The target was an RES family NAD+ phosphorylase from Pseudomonadota.

Target sequence: MPAEEVPERWYRARIQSGADPYPPIEMMAPPKHLASHGRANPAGIPYLYLASTALTAVSEVRPHTGELASVAEFLVPAGLKIVDLRHPKSSVSPFMLSDEGEISMLRGDIEFLEKLGDELTRPVLPRSAAFDYIPSQYLCEYVKVCGFDGVMYRSSVGDGVNLALFNPALALAGPIRTQLVSRVVVNLA

Starting minibinder sequence: SESFKEYMSGFSDYVLDKYEEAIDELEREFESGSISDEDLEDDVQAVIIRINELWPDFNEKQKRRGRKLLDRLYDLLEKVRRRIRRQ

In silico complex, binder last:
């Protein structure tokens, strides 16, 4: 994937319980003791989950029309080793491949990358998340052990892209804005 | 690569281990009544769905193991549904 297709600005959203926006600390990845199971992370190990647009970020938290969302911006510096799982067969990218060892491993790994991308993008009901995330957590651990900084995958709830950073400290926190959820659109297959 | 193949050979065993642990807990929850039967029914169904979705990744030994886990889940599902009907 060309570097220009990876945005520098990313977004995280939370639904507000009242008119006040969340403070900056509450828009960051949770502390270890509060980190629940996520698509990529096991419980107790927080990752930072970001979306490519504010719209996608808000969509990921499943809002109702009329709710207020706190939307935080984050800057993700260039040069991080991100595995692009949006289109694995067509997207083995130079920014993920820094030497011949990594290139050889990724060529043999296309089925792995497709599996991981599908698992991360899979629609999941909140109640079943602990069972549904088991496969993607295992596969993401492999990517982390290989020395990558995160994974980028298609959103299941919108048109945008999600990013899971294994080290939340790599993202630079920016401004937080309150935004009104004015309309929610449902698409049927 | 050989390291990738070795890692993926553990994938199916890992998920089966985790689902077996989940089934053990669901069976305990049924016996103790610690969660509602409606929630328990939903959880049992979620595990059944995931094992079936992962089925193509299993080899023959893993499929035999998966079938035993599915048998336990369907037995539990029937018990839960019977208890719901008695209410």
């Amino acid at each position: 994937m060309p570097a220009e297709e990876v945005p520098e600005r990313w977004y995280r959203a939370r639904i507000q319980s009242g008119a006040d926006p969340y403070p900056p600390i509450e828009m960051m990845a949770p502390p270890k003791h509060l980190a629940s199971h996520g698509r990529a992370n096991p419980a107790g190990i927080p990752y930072l989950y970001l979306a490519s647009t504010a719209l996608t970020a808000v969509s990921e938290v499943r809002p109702h029309t009329g709710e207020l969302a706190s939307v935080a911006e984050f800057l993700v510096p260039a040069g991080l080793k991100i595995v692009d799982l949006r289109h694995p067969k067509s997207s083995v990218s130079p920014f993920m491949l820094s030497d011949e060892g990594e290139i050889s491993m990724l060529r043999g790994d296309i089925e792995f990358l497709e599996k991981l991308g599908d698992e991360l993008t899979r629609p999941v009901l909140p109640r079943s998340a602990a069972f549904d995330y088991i496969p993607s957590q295992y596969l993401c651990e492999y990517v982390k052990v290989c020395g990558f900084d995160g994974v980028m995958y298609r959103s299941s709830v919108g048109d945008g892209v999600n990013l899971a950073l294994f080290n939340p400290a790599l993202a630079l926190a920016g401004p937080i804005r309150t935004q009104l959820v004015s309309r929610v659109v449902v698409n049927l297959a | 690569s050989e390291s990738f193949k070795e890692y993926m050979s553990g994938f199916s065993d890992y998920v089966l281990d985790k689902y077996e642990e989940a089934i053990d807990e669901l069976e305990r929850e049924f016996e103790s009544g610690s969660i509602s039967d409606e929630d328990l029914e939903d959880d049992v169904q979620a595990v059944i769905i995931r094992i079936n979705e992962l089925w193509p990744d299993f080899n023959e030994k893993q499929k035999r193991r998966g079938r035993k886990l599915l048998d336990r889940l369907y037995d539990l599902l029937e018990k839960v549904r019977r208890r719901i009907r008695r209410q």

All structures and binding outcomes here were computed, not measured in the lab.

The first variant changed the binder's tyrosine 14 to leucine and arginine 50 to methionine. Tyr14, on helix 1, lay against the target's Ile134 and Tyr138. Arg50, on helix 2, formed salt bridges with the target's Glu119 and Asp132, close to the like-charged Arg122. The predicted interface was worse than that of the starting design, which remained the reference. No reliable pose emerged. Methionine cannot pair with acids and leucine offers less surface than tyrosine, so either edit could have been responsible.

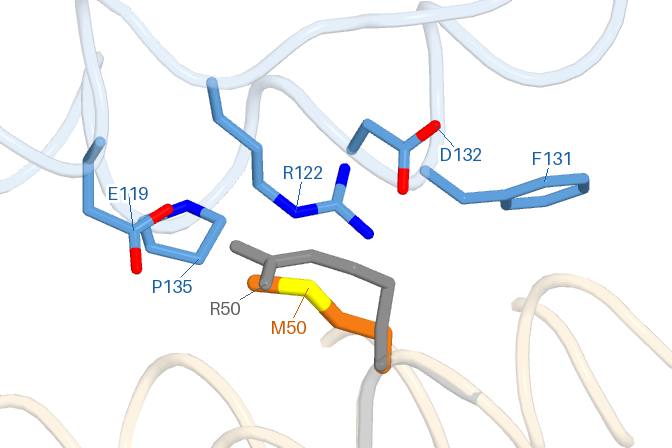
Arginine 50 to methionine, with the variant laid onto the earlier pose, the old side chain gray, the new one orange and the target's Glu119, Arg122, Phe131, Asp132 and Pro135 blue. Throughout, dashed lines are the polar contacts of just the one model drawn; the text counts only contacts that most of the models share.

On helix 2, the next variant changed leucine 40 to valine and glutamate 53 to lysine. Leu40 grazed the target's Arg127, and Glu53 paired with its Arg122. These edits weakened the predicted interaction, and the binder could not be placed with confidence. Facing an arginine with a lysine probably turned attraction into repulsion.

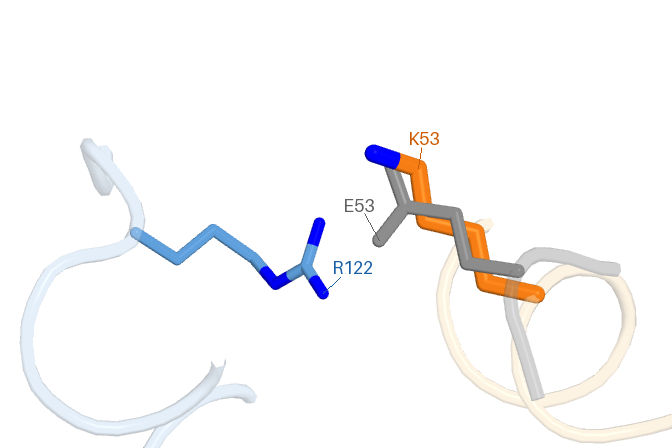
Glutamate 53 to lysine, beside the target's Arg122.

Glutamate 2 to methionine came with valine 47 to leucine. Glu2, in the binder's N-terminal loop, had no steady contact, while Val47, on helix 2, rested on the target's Phe131. Predicted affinity improved greatly, and this variant became the reference. Leu47 stayed on Phe131, and Met2 brushed the target's Tyr142. The binder also gained hydrogen bonds from its Phe4 backbone to Tyr142 and from its Arg50 to the backbone of the target's Asp132, though its Val15 left the target's Ile134. Leucine may have fitted the ring better and favored the helix, but the two contributions could not be separated.

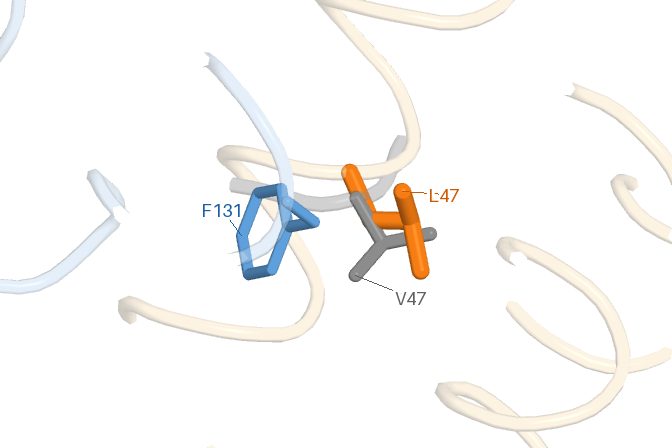
Valine 47 to leucine, beside the target's Phe131.

On helix 1, phenylalanine 4 to valine was paired with glycine 10 to leucine. Phe4 lay against the target's Gly108, Phe112 and Tyr142, and Gly10 only skimmed its Tyr138. For predicted binding, the pair was highly beneficial, and both edits were carried into the new reference. Val4 sat against the target's Asp109, Phe112 and Tyr142 and kept the backbone hydrogen bond. Leu10 still hardly reached the target, and the binder's Arg50 lost its salt bridge to the target's Asp132. The contacts did not explain such a gain. Replacing a flexible glycine may have steadied the helix, or valine may have seated more easily.

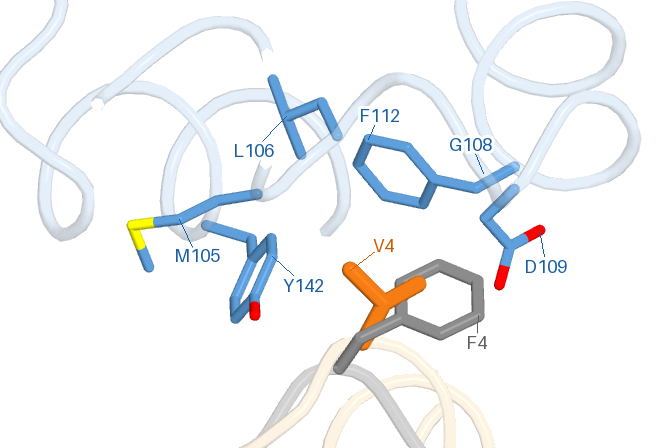
Phenylalanine 4 to valine, among target residues including Asp109, Phe112 and Tyr142.

The next edits were valine 4 to proline and leucine 54 to phenylalanine. Val4 held the contacts just described, and Leu54, on helix 2, lightly touched the target's Glu119 and Pro135. On this prediction, binding would be much weaker. Pro4 reached the target's Met105 and Leu106 but lost Phe112 and the hydrogen bond to Tyr142, plausibly because proline has no amide hydrogen. Phe54 settled on Pro135 and the Arg50 bridge to Asp132 returned, but the binder's Val15 and Ala22 lost their packing.

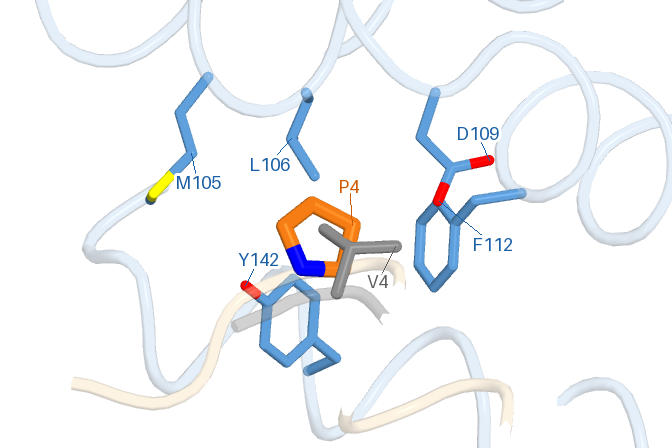
Valine 4 to proline, with the target's Met105, Leu106, Asp109, Phe112 and Tyr142.

Another variant changed leucine 47 to tryptophan and arginine 50 to methionine. Leu47 sat on the target's Phe131, while Arg50 bridged to its Glu119 and leaned on its Arg122 and Pro135. The modelled interface was far poorer than the reference's, with no dependable pose. The salt bridge was no longer possible, and tryptophan may also have been too bulky.

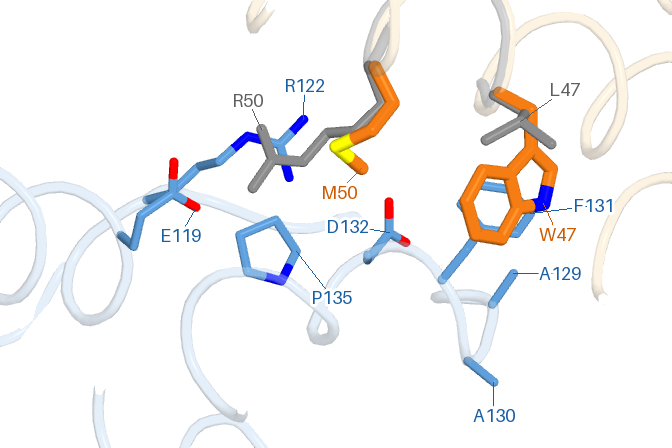
Arginine 50 to methionine and leucine 47 to tryptophan, laid onto the earlier pose near the target's Glu119, Arg122, Phe131, Asp132 and Pro135.

Leucine 10 to glutamate was tried with arginine 50 to glutamine. Leu10 sat at the edge of the target's Tyr138, and Arg50 paired with its Glu119. The edits sharply weakened the computed interaction, and the pose shifted. Glu10 had no steady partner, and Gln50 kept only the target's Pro135. The binder's Val4 left the target's Asp109 and Phe112 for Val145, its Tyr7 picked up the target's Glu141, and its Met2 lost a backbone hydrogen bond to the target's Tyr142. The arginine's charge may have helped hold the binder in register.

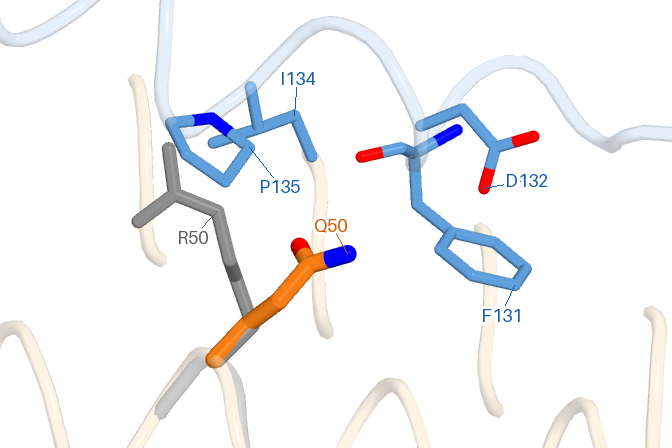
Arginine 50 to glutamine, with the old binder laid onto the new pose beside the target's Phe131, Asp132, Ile134 and Pro135.

Valine 4 to phenylalanine then accompanied methionine 8 to leucine. Val4 touched the target's Asp109, Phe112 and Tyr142, and Met8, a turn along helix 1, touched its Phe112, Lys115 and Leu139. Predicted affinity was compromised. Phe4 kept that packing and added the target's Cys146, while Leu8 traded Leu139 for Glu111, and the binder's Ala22 came off the target's Phe131. The ring may have been awkward here, or branched leucine may have lacked methionine's reach.

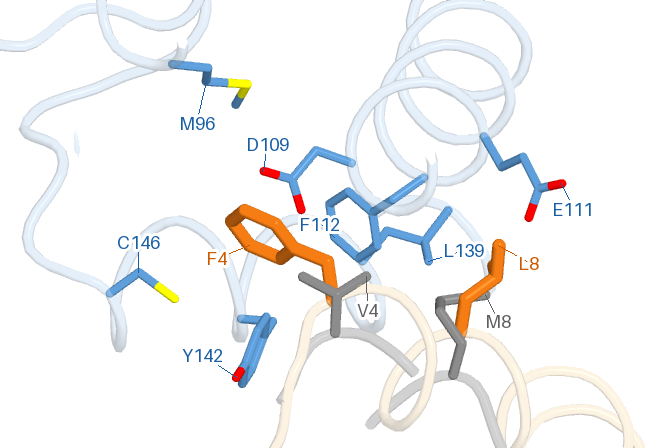
Valine 4 to phenylalanine and methionine 8 to leucine, near the target's Asp109, Glu111, Phe112, Leu139, Tyr142 and Cys146.

The following variant changed phenylalanine 11 to leucine and arginine 50 to serine. Phe11, on helix 1, nestled among the target's Lys115, Pro135, Tyr138 and Leu139, and Arg50 reached its Glu119. For computed binding, this was very detrimental, and no convincing pose remained. Leucine probably underfilled the ring's site, and serine had neither the length nor the charge of arginine.

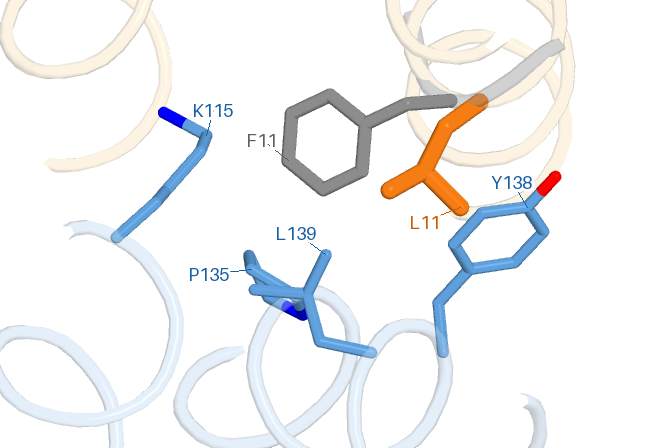
Phenylalanine 11 to leucine, laid onto the earlier pose among the target's Lys115, Pro135, Tyr138 and Leu139.

Tyrosine 14 to tryptophan was combined with alanine 46 to valine. Tyr14 covered the target's Ile134 and Tyr138, and Ala46, on helix 2, met its Phe131. The prediction was for much weaker binding. Yet Trp14 kept both partners, Val46 added the target's Ser128, and the binder's Val15 and Arg50 regained the target's Ile134 and Asp132, respectively. The contacts gave no explanation, although the added bulk may have strained the fit.

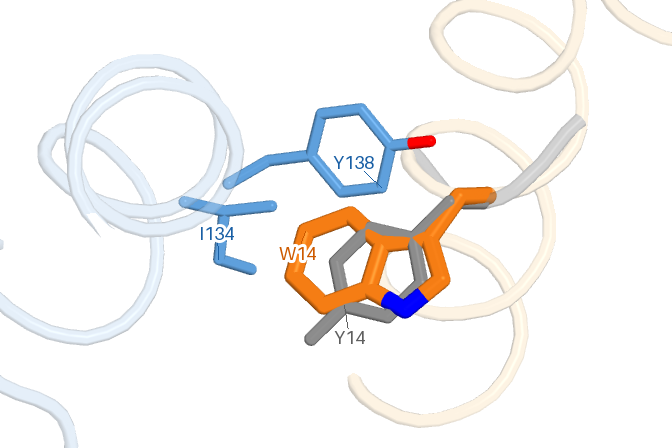
Tyrosine 14 to tryptophan, beside the target's Ile134 and Tyr138.

Leucine 10 to glutamine went with valine 15 to lysine, both on helix 1. Leu10 brushed the target's Tyr138, and Val15 rested on its Pro135. The predicted interface fell far below that of the reference, and the pose was uncertain. Lysine probably brought a charge into a nonpolar contact, where shedding water is costly.

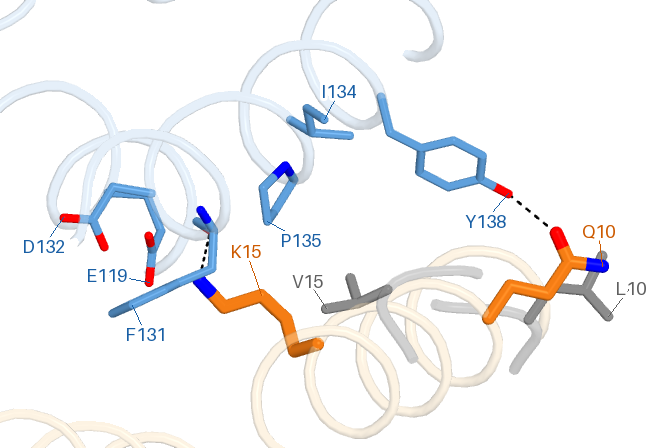
Valine 15 to lysine and leucine 10 to glutamine, near target residues including Ile134, Pro135 and Tyr138.

Methionine 2 to glutamate and valine 4 to phenylalanine restored two starting residues. Both Met2 and Val4 made backbone hydrogen bonds to the target's Tyr142, and Val4 also touched its Asp109 and Phe112. The pair greatly weakened the modelled interaction and left no trustworthy pose. The loss was larger than when Phe4 came with Leu8, hinting that position 2 mattered. An acid there may have been unwelcome near the target's Asp109.

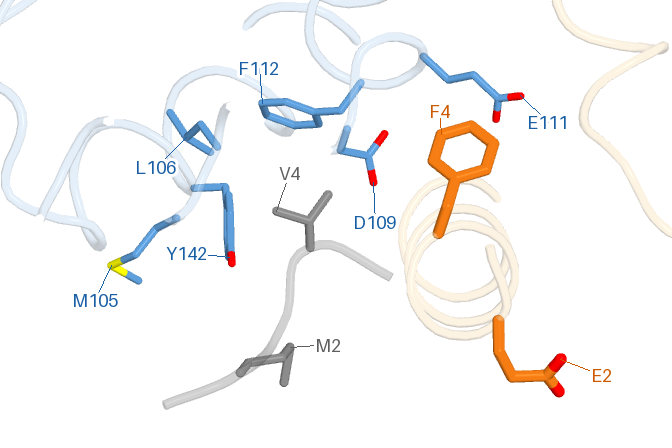
Valine 4 to phenylalanine and methionine 2 to glutamate, laid onto the earlier pose near the target's Asp109, Glu111, Phe112 and Tyr142.

On helix 2, glutamate 53 to proline was paired with aspartate 57 to glutamate. Glu53 formed a salt bridge with the target's Arg122, and Asp57 formed one with its Lys115. Expected affinity was badly compromised, and the binder had no reliable placement. Proline seemed the likelier cause, since it removed a charge and tends to break helices, whereas Glu57 remained acidic.

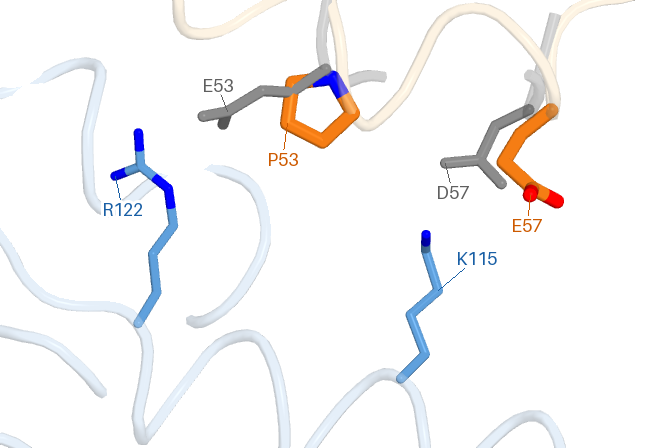
Aspartate 57 to glutamate and glutamate 53 to proline, laid onto the earlier pose with the target's Lys115 and Arg122.

Methionine 2 to glutamate was next tried with tyrosine 19 to methionine. The Met2 backbone bonded to the target's Tyr142. Tyr19, on helix 1, lay against the target's Phe131 and Ile134 and hydrogen-bonded to the Phe131 backbone. For predicted binding, the edits were strongly detrimental, with no credible pose. Methionine lacked both the ring and the hydroxyl, though the acid at position 2 could also have contributed.

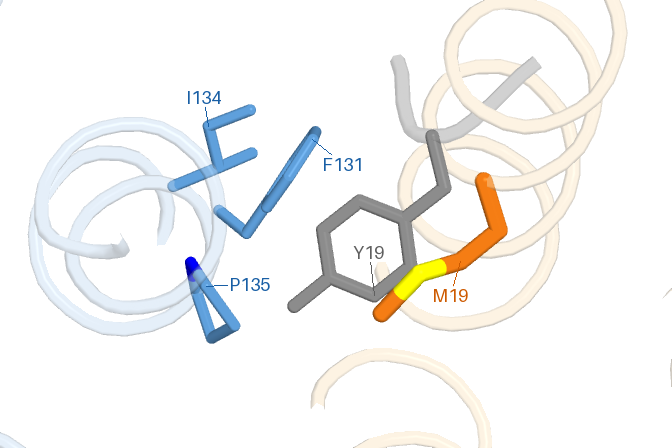
Tyrosine 19 to methionine, beside the target's Phe131, Ile134 and Pro135.

Another variant changed serine 3 to proline and aspartate 24 to glutamate. Ser3, in the N-terminal loop, grazed the target's Tyr142, and Asp24, on helix 1, had no steady contact. On this prediction, binding would be about the same, and the reference was kept. Pro3 still grazed Tyr142 and Glu24 stayed free. Both sites were peripheral, and proline was probably easy to accommodate ahead of the helix.

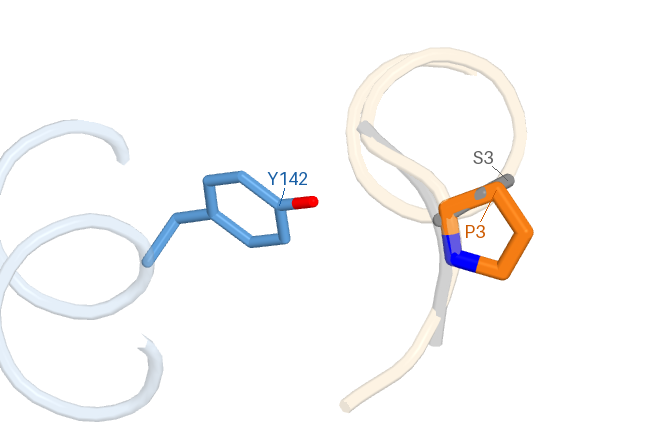
Serine 3 to proline, beside the target's Tyr142.

Valine 4 to tryptophan came with aspartate 39 to glutamate. Val4 sat against the target's Asp109, Phe112 and Tyr142, while Asp39, on helix 2, held its Arg127 by a salt bridge, packing and a backbone hydrogen bond. The computed interface was much worse than the reference's. Trp4 kept Phe112 and Tyr142, touched the target's Gly108 and hydrogen-bonded to Asp109. Glu39 stayed against Arg127 but lost the salt bridge. The longer acid may have been misaligned, or the indole too large.

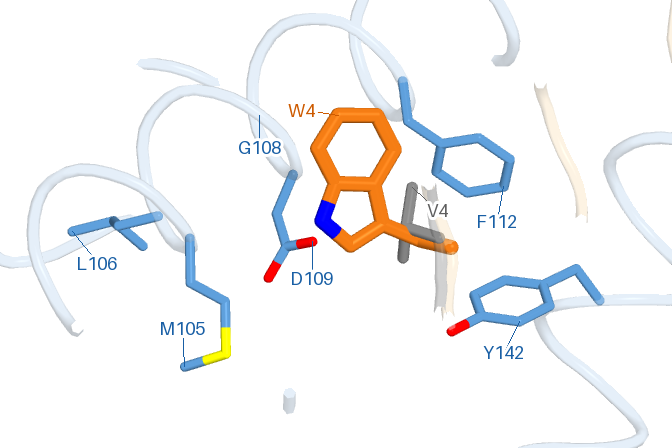
Valine 4 to tryptophan, among target residues including Gly108, Asp109, Phe112 and Tyr142.

Leucine 10 to glutamate was then joined by tyrosine 14 to proline. Leu10 just reached the target's Tyr138, and Tyr14 lay on both that ring and the target's Ile134. The edits severely weakened the predicted interaction, and no pose could be trusted. Proline removed an aromatic contact and probably disrupted helix 1, obscuring any effect of Glu10.

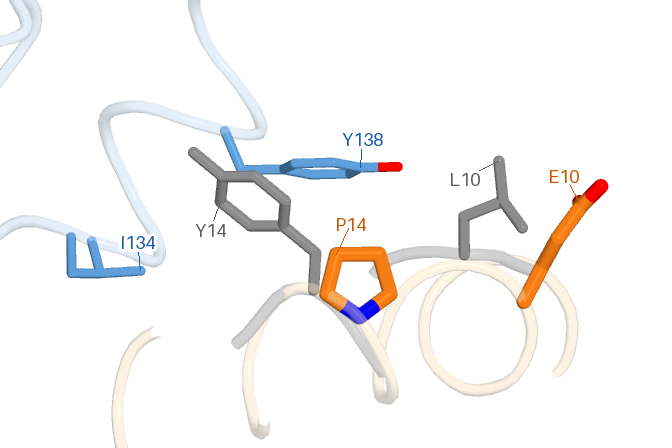
Tyrosine 14 to proline and leucine 10 to glutamate, laid onto the earlier pose beside the target's Ile134 and Tyr138.

Leucine 47 to phenylalanine was paired with leucine 54 to valine. Leu47 rested on the target's Phe131, and Leu54 skimmed its Glu119 and Pro135. Predicted affinity was essentially unaltered, so the reference stood. Phe47 stayed on Phe131, and Val54 grazed Pro135. The binder's Arg50 gained contact with Phe131, while its Ala22 lost that contact and its Tyr19 lost the hydrogen bond to that backbone. The gains and losses may have cancelled.

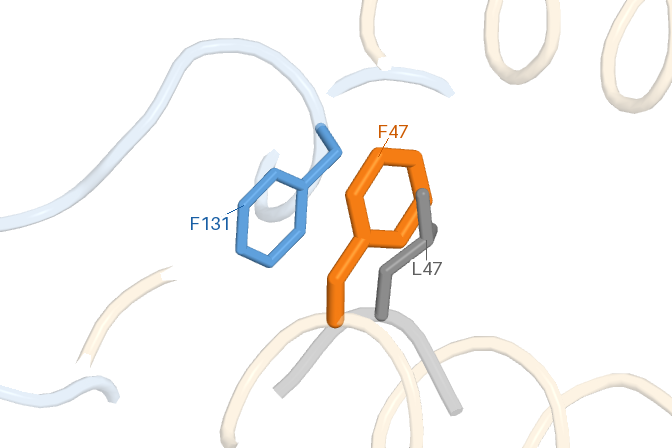
Leucine 47 to phenylalanine, beside the target's Phe131.

The best design overall was the fourth variant, carrying glutamate 2 to methionine, phenylalanine 4 to valine, glycine 10 to leucine and valine 47 to leucine. Its interface was modelled with confidence and predicted to be far better than the starting one.

Final sequence: SMSVKEYMSLFSDYVLDKYEEAIDELEREFESGSISDEDLEDDVQALIIRINELWPDFNEKQKRRGRKLLDRLYDLLEKVRRRIRRQ

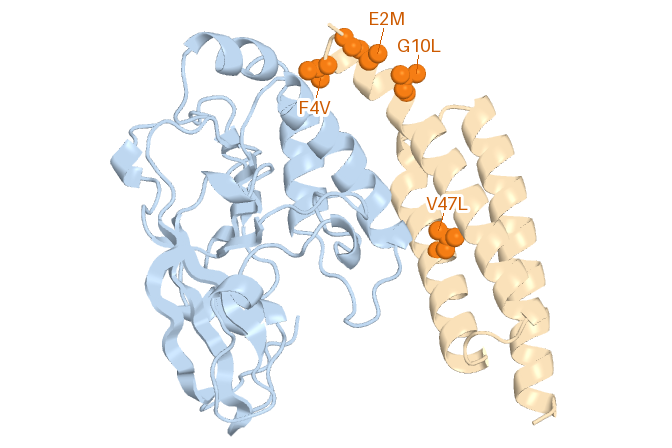
The whole final complex, with the target pale blue, the binder pale orange and side chains that differ from the start as orange spheres.

Because the edits came in pairs, the preferences at single positions remained inferences. The predictions favored a largely nonpolar face on the binder's helix 1: compact Val4 and flexible Met8 at the target's Phe112, aromatic Tyr7, Phe11 and Tyr14 around its Tyr138, and Val15 on its Pro135. Methionine at binder position 2 and leucine at 10 were favored despite little side-chain contact. The target's Phe131 was best served by the binder's Tyr19, small Ala22 and Ala46, and a leucine or perhaps phenylalanine at 47.

On helix 2, the predictions favored matched charges: the binder's Asp39 and Asp43 for the target's Arg127, Arg50 for its Glu119, Glu53 for its Arg122 and Asp57 for its Lys115. Every variant that replaced Arg50 or Glu53 was predicted to bind less well. The predictions also argued against proline within the helices, tryptophan at 4, 14 or 47, polar side chains at 10 or 15, and a return to glutamate at 2. Bulk that merely added contacts brought no predicted gain.